Client: The target is a DUF4258 domain-containing protein from a Spirochaetia bacterium, possibly just one domain of it. The binder is a nanobody.

Target sequence: MHGYILSNHCKEMLVERNIKGNWVEETVTDPQKKENQEDDTVHYFKRISEYENRVLHVVVNSYKSPKIIVTAFFDRKAGRSL

Starting nanobody: QVQLQESGGGLVQAGSSLRLACAATGSTSGIEIMGWYRQAPGKQRGMVAIITRYLYPIYADSVKGRFTISRDNAKNTVYLQMNSLKPEDTATYYCHAFSPGDEDTGEGPATYWGQGTQVTVSS

Predicted complex (target, then binder):
């Protein structure tokens, strides 16, 4: 992941949630929706065709450089509008 | 919904320590991020420290080495141990949380803020 940090704790969380690393990379680099927040985070959204076309929601803290991927989860509410 | 309640602010001399606490109540299962932001008069609110559900901390450079964030997931409480306080640390400190929501209730992802607690560090 160029320009991003994916900590060992976050890697373990992705495995636990059955989220593939390439899905996170695609979501951050080629999102379908991107939202900047006032808490130094950017939220990225992308449908994952390999996983029932469900929306992956990735939260990135951009305070640091390189940026830090903080969490990722499948977002059913965003799936209704994306 | 999540409600955040801060405690532990006060007026102290430079070099002193304070410990802030923030308890989350309501729909608290699965809160992904908890943390602390601060705002001094005339400045924008800025990150002090955040900590993930998996206890991975991120610190602002200005506080690294002096402040320690910790989190008790069983109590849904985040703490900020502030050591070696400087006048530049004077600000209102706001508790922060990010929750992905609850699929059972239809709640979506949301960010929550506490009301703030004042920290004043005299020289």
């Amino acid at each position: 992941m160029h320009g991003y940090i994916l900590s060992n704790h976050c890697k373990e969380m992705l495995v636990e949630r059955n989220i593939k690393g390439n899905w996170v990379e695609e979501t951050v680099t080629d999102p379908q929706k991107k939202e900047n927040q006032e808490d130094d985070t950017v939220h990225y959204f992308k449908r994952i065709s390999e996983y029932e076309n469900r929306v992956l929601h990735v939260v990135v803290n951009s305070y640091k450089s390189p940026k830090i991927i903080v969490t990722a989860f499948f977002d059913r509410k965003a799936g209704r509008s994306l | 919904q999540v409600q955040l309640q801060e405690s532990g602010g006060g007026l102290v001399q430079a070099g002193s320590s304070l410990r802030l606490a923030c308890a989350a109540t309501g729909s608290t299962s699965g809160i992904e991020i908890m943390g602390w932001y601060r705002q001094a008069p005339g400045k924008q609110r800025g990150m002090v420290a955040i900590i993930t559900r998996y206890l991975y901390p991120i610190y602002a450079d200005s506080v690294k080495g002096r402040f320690t964030i910790s989190r008790d997931n069983a109590k849904n409480t985040v703490y900020l141990q502030m050591n070696s306080l400087k006048p530049e640390d004077t600000a209102t400190y706001y508790c922060h949380a990010f929750s992905p929501g609850d699929e059972d209730t239809g709640e979506g992802p949301a960010t929550y803020w506490g009301q703030g607690t004042q920290v004043t560090v005299s020289s």

What is the site like?

Consultant: The target offers a strand surface including V59, I68, V70 and F73, with H9, M13 and R17 on a neighbouring helix. Around these lie the acidic D39 and D40, a loop bearing Y63 and K64, and the basic R76 and K77. Numbering is sequential along each chain, not an antibody scheme. All structures and binding effects here come from computation, not measurement. Each round compares one nanobody mutation with the parent, the best design so far.

Client: Does the G106D variant enhance binding to the target?

Consultant: No, predicted binding is essentially unaltered. In CDR3, G106 only grazes the target's K77. Aspartate forms salt bridges with K77 and R80, plus a backbone hydrogen bond to K77. The charges match, but exposed ion pairs may barely repay the cost of shedding water. The starting design remains the parent.

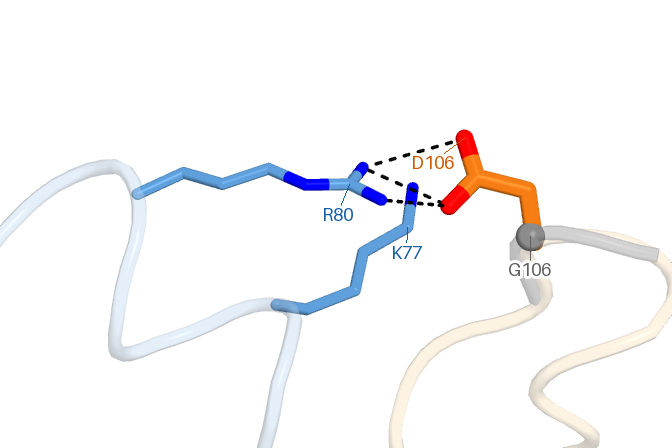
G106D beside K77 and R80, with the old side chain gray, the new one orange and target residues blue. Only one of the repeated predictions is pictured each time, with dashes for its possible hydrogen bonds; the text counts only contacts that most of the models share.

Client: Would you expect P57T to loosen the nanobody's hold?

Consultant: No, it is predicted to tighten it. Neither residue at this CDR2 position keeps steady contact with the target. Next door, the binder's Y56 gains contact with the target's I68, while the binder's E103 loses its salt bridge to R76. Removing proline's backbone constraint may let CDR2 settle better, though that is an inference. P57T is carried forward.

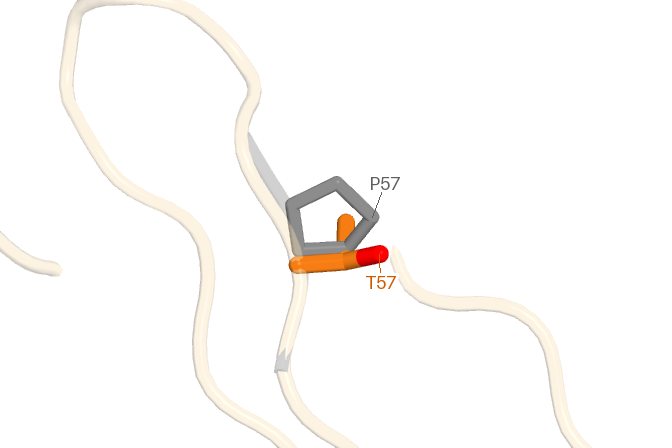
P57T, with no target residue near enough to be drawn.

Client: What would you expect S99D to do to binding strength, if anything?

Consultant: Probably weaken it greatly. Neither serine nor aspartate at this CDR3 position has a lasting target contact. Elsewhere, the binder's M47 gains a backbone hydrogen bond to the target's D40, and E103 pairs with the target's R54, so the contacts don't explain the loss. Perhaps the charge disturbs the loop's shape. S99 stays.

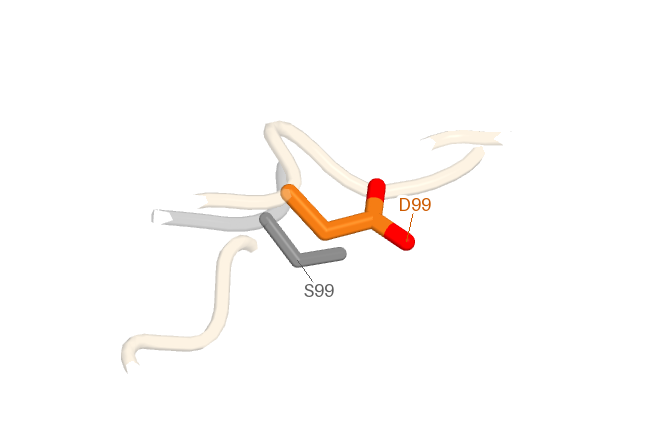
S99D, with no target residue within drawing range.

Client: Does E32W enhance binding?

Consultant: No, it sharply reduces predicted binding. E32, in CDR1, makes a salt bridge with the target's R17 and both hydrogen-bonds to and rests against T71. With tryptophan, the complex has no reliable modelled arrangement, so new contacts can't be described. A bulky, neutral ring presumably cannot replace the carboxylate in this polar spot. The parent keeps E32.

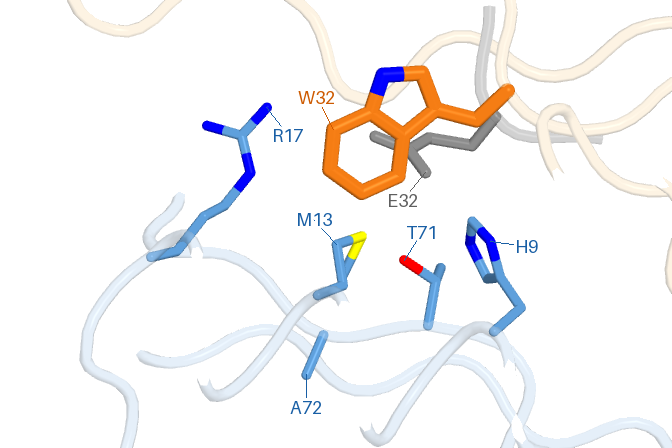
E32W amid the target's H9, M13, R17, T71 and A72.

Client: Would T111D loosen the hold?

Consultant: No, the modelled hold is about the same. T111 in CDR3 brushes the target's D39, and aspartate puts a like charge beside it. The binder's Y37 and H96 lose their hydrogen bonds to D39, and H96 its packing too, while E32 gains contacts with the target's H9 and M13. Those changes may offset each other. The parent is unchanged.

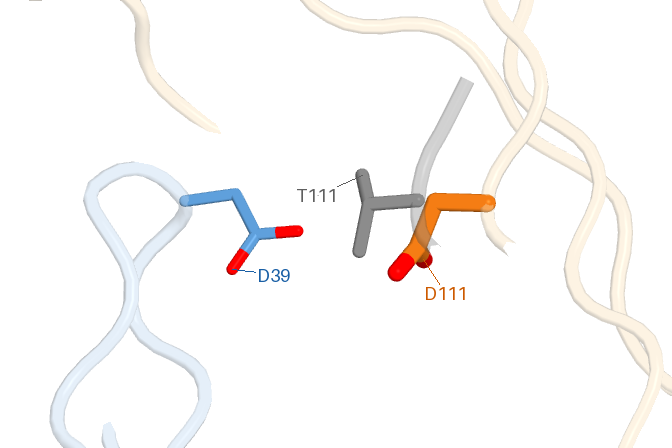
T111D next to the target's D39.

Client: What should I expect from I58A?

Consultant: Probably much weaker binding. I58 in CDR2 lies against the target's N61 and I68, whereas alanine keeps no steady contact. The binder's E32 also loses its packing against T71. A backbone hydrogen bond from M47 to the target's D40 and the restored salt bridge from E103 to R76 don't compensate. This patch seems to need a sizeable nonpolar side chain, and I58 stays.

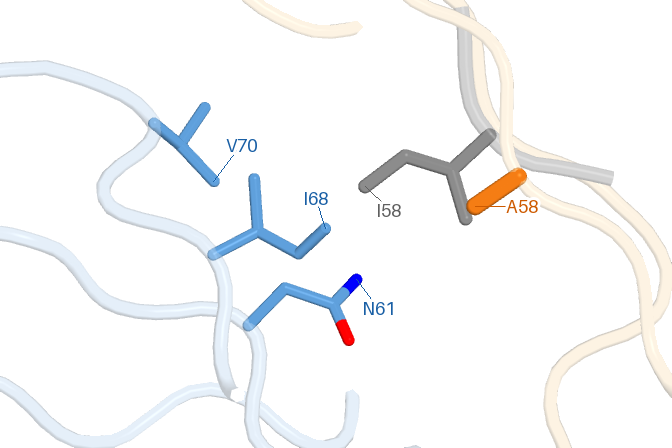
I58A with the target's N61, I68 and V70.

Client: Does the Y56L variant bind the target better?

Consultant: Yes, the prediction is enhanced binding. Y56, in CDR2, touches the target's S7 and I68. Leucine gives up both and sits against H9 on the helix instead. A compact aliphatic group may fit against that histidine ring better than tyrosine fits its old partners. Y56L joins P57T in the parent.

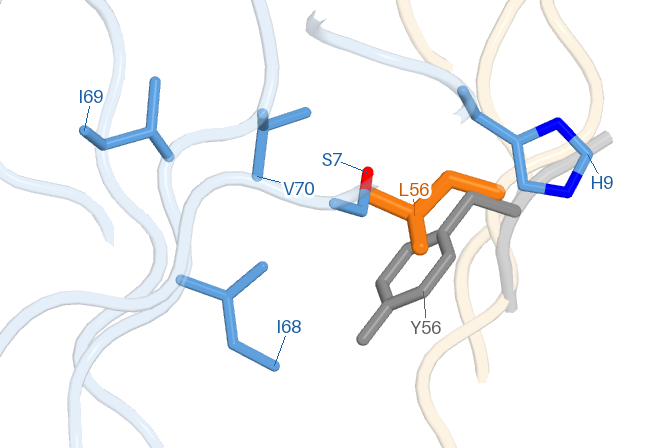
Y56L with the target's S7, H9, I68, I69 and V70.

Client: Would you expect T111S to loosen the hold?

Consultant: No, the predicted hold is much as before. Serine keeps the hydroxyl, drops a methyl, and skims the target's D39 just as threonine does. The binder's M47 picks up the backbone hydrogen bond to D40, with no evident benefit. With aspartate also tolerated, this CDR3 position seems to contribute little. T111 stays.

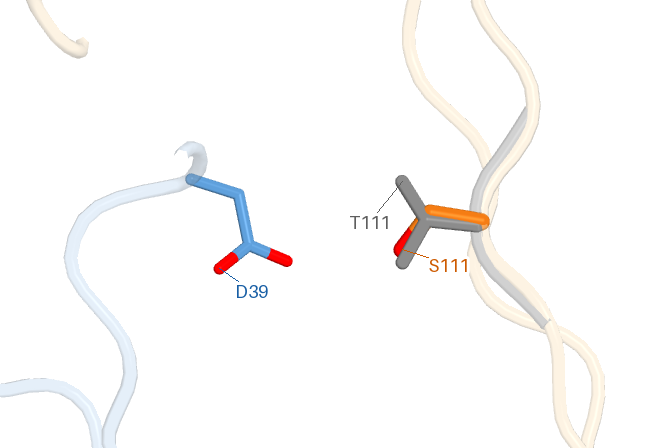
T111S beside the target's D39.

Client: What would G106D do to binding strength in the current parent?

Consultant: Probably nothing, again. Here the CDR3 glycine lightly touches the target's R80, and aspartate adds a salt bridge to R80 and a backbone hydrogen bond to K77. In both backgrounds, pairing with this basic stretch brings no clear computed gain, so glycine remains.

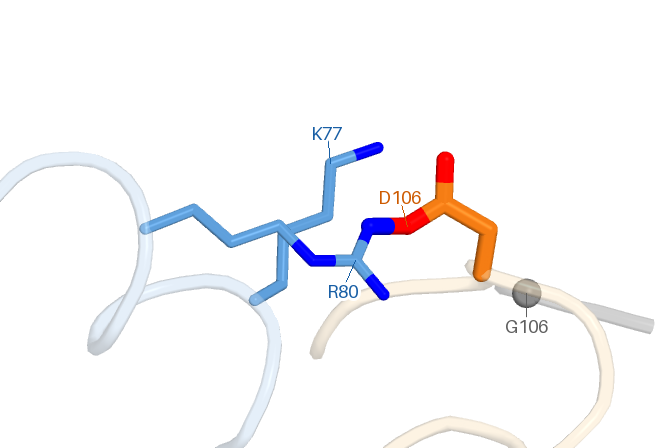
G106D in the P57T/Y56L background, near the target's K77 and R80.

Client: Does F98L enhance binding?

Consultant: No, it reduces predicted binding. F98 in CDR3 nestles against the target's H43, V59 and F73. Leucine makes only glancing contact with D39, V59 and V70, and the binder's D61 loses a backbone hydrogen bond to Y63. Being hydrophobic is apparently not enough, since the broad ring spans a patch that leucine cannot cover. F98 is retained.

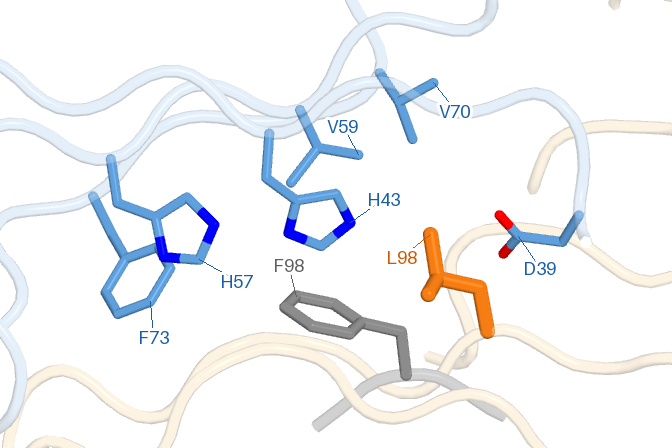
F98L among the target's D39, H43, H57, V59, V70 and F73.

Client: Would I33L loosen the nanobody's grip?

Consultant: Yes, it is expected to loosen. Both isoleucine and leucine at this CDR1 position lean on the target's V70, so the contacts alone don't account for it. Leucine branches one carbon farther from the backbone, which might suit the local shape less well. I33 stays.

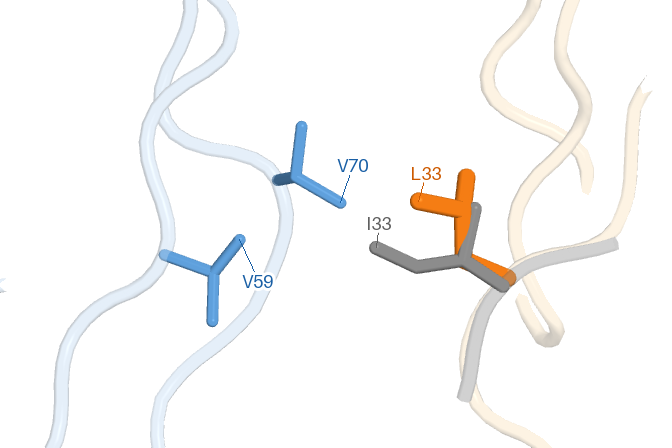
I33L near the target's V59 and V70.

Client: And what would I33V do, if anything?

Consultant: Probably nothing. Valine reaches the target's V70 only faintly, and the binder's M47 gains the backbone hydrogen bond to D40. Valine shares isoleucine's branching at the beta carbon and leucine doesn't, which suggests that shape matters more than size here. The parent keeps isoleucine.

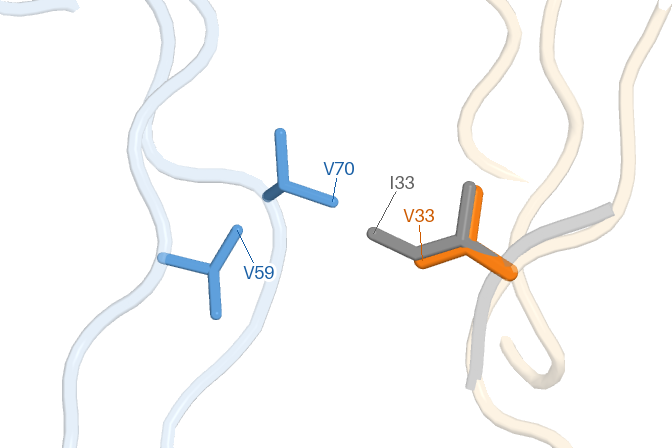
I33V near the target's V59 and V70.

Client: Does the P100K variant enhance binding?

Consultant: Yes, it enhances binding in the prediction. Proline and lysine at this CDR3 position both lie against the target's F73, and no new salt bridge appears, so the contacts leave the gain unexplained. Lysine's long hydrocarbon stem may cover the ring well, or the loop may benefit from a freer backbone. The parent becomes Y56L/P57T/P100K.

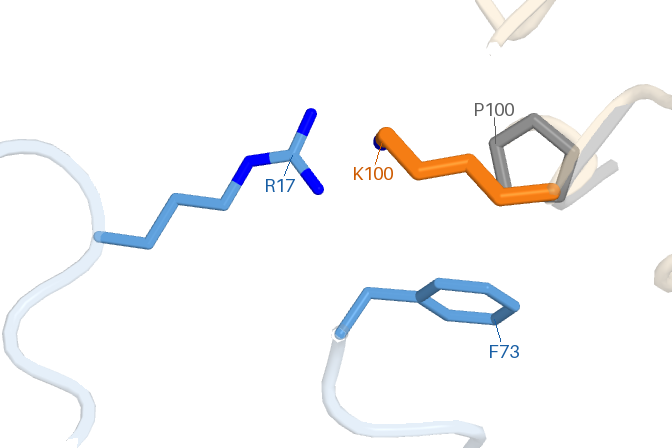
P100K with the target's R17 and F73.

Client: Would you expect E103Q to loosen the hold?

Consultant: No, the computed hold is about unchanged. In this parent, E103 of CDR3 rests against the target's R76 and again forms a salt bridge with it. Glutamine replaces those contacts with hydrogen bonds to R76 that involve backbone atoms. The charge therefore looks dispensable, at least when other polar contacts take over. E103 stays.

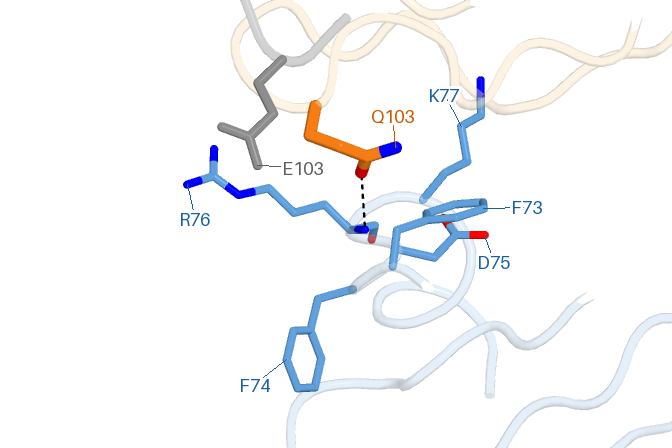
E103Q alongside the target's F73, F74, D75, R76 and K77.

Client: What would L55G do to the strength of binding?

Consultant: Probably nothing. L55 in CDR2 has only marginal contact with the target's H9, and so does glycine. Removing the whole side chain at no clear predicted cost suggests that it does little at the interface. The parent stands.

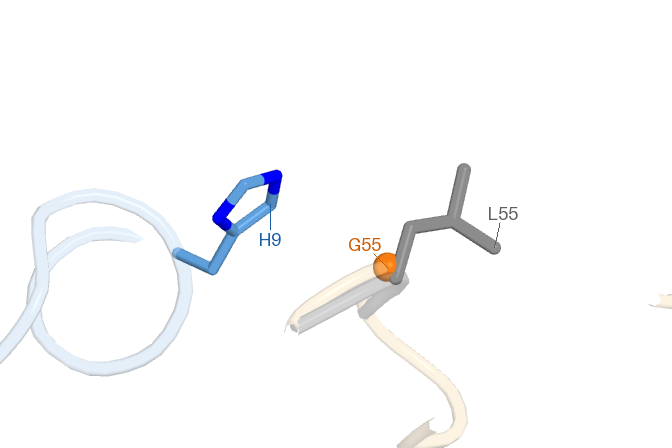
L55G near the target's H9.

Client: Does L55Y enhance binding?

Consultant: No, predicted binding hardly moves. Tyrosine is larger and could in principle stack with a histidine, yet it merely brushes the target's H9, as leucine does. With both glycine and tyrosine accepted, this position appears indifferent to size. Leucine is kept.

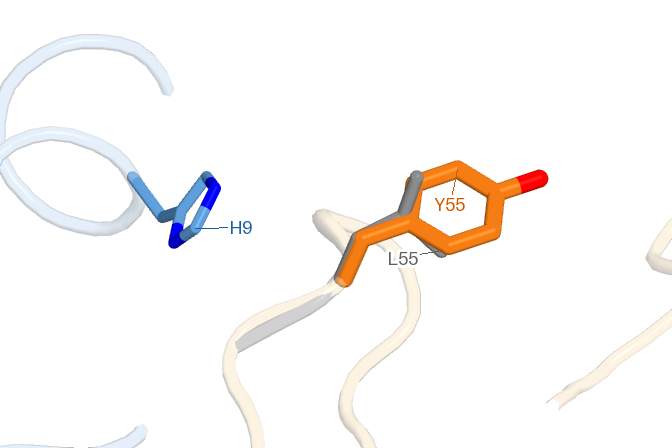
L55Y near the target's H9.

Client: Would I50V loosen the hold?

Consultant: No, the modelled hold stays about level. I50 in CDR2 just reaches the target's N61, and valine, one carbon smaller, does the same. That carbon seems to add little to so slight a contact. The mutation is not carried forward.

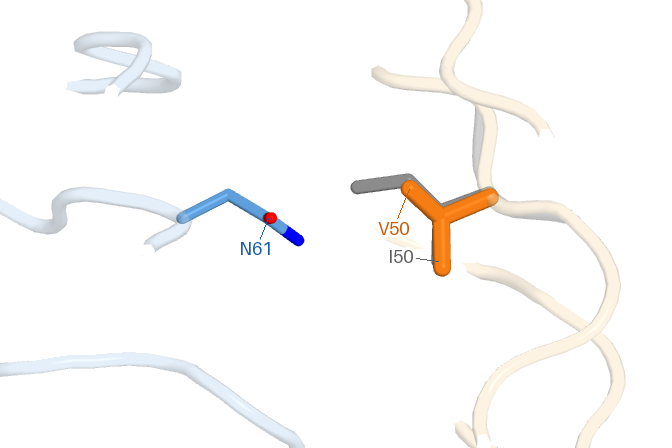
I50V beside the target's N61.

Client: Which design comes out best overall?

Consultant: Y56L/P57T/P100K. It is predicted to bind far better than the starting nanobody, and its modelled interface is confident.

Its sequence: QVQLQESGGGLVQAGSSLRLACAATGSTSGIEIMGWYRQAPGKQRGMVAIITRYLLTIYADSVKGRFTISRDNAKNTVYLQMNSLKPEDTATYYCHAFSKGDEDTGEGPATYWGQGTQVTVSS

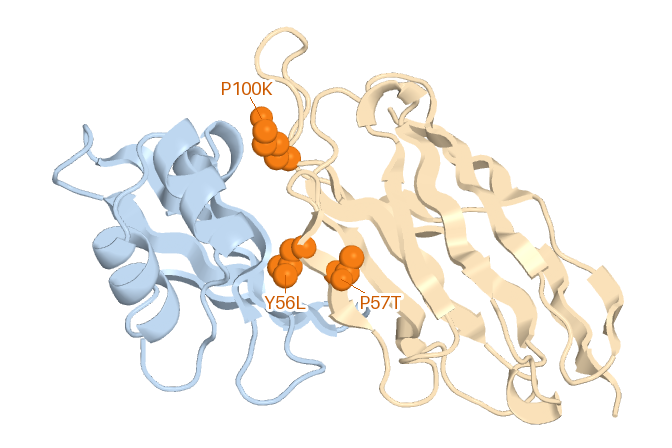
The whole final complex, with the target pale blue, the binder pale orange and the side chains that differ from the start as orange spheres.

Client: So what does this target want from a binder?

Consultant: The predictions favor well-fitted nonpolar side chains over the target's strands. That means an aromatic at binder position 98 against H43, V59 and F73, a sizeable aliphatic at 58 against N61 and I68, and a beta-branched residue at 33 over V70. They also favor glutamate at 32, facing the target's R17 and T71. The preferred replacements are leucine at 56 against H9, lysine at 100 against F73, and threonine at 57, which seems to act indirectly.

In the final model, the binder's Y54 also engages M13, E16 and R17, while Y37, H96 and W113 surround D39. The binder's M47, A60 and D61 meet the Y63 and K64 loop, and P109 lies by H57 and F73. No round mutates these residues, so their individual worth is unknown.

Binder positions 50, 55, 103, 106 and 111 tolerate the changes tried, and extra salt bridges to the target's K77 and R80 bring no clear predicted gain. The predictions argue against tryptophan at 32, leucine at 33 or 98, alanine at 58, and aspartate at 99, even though that last position has no steady contact with the target.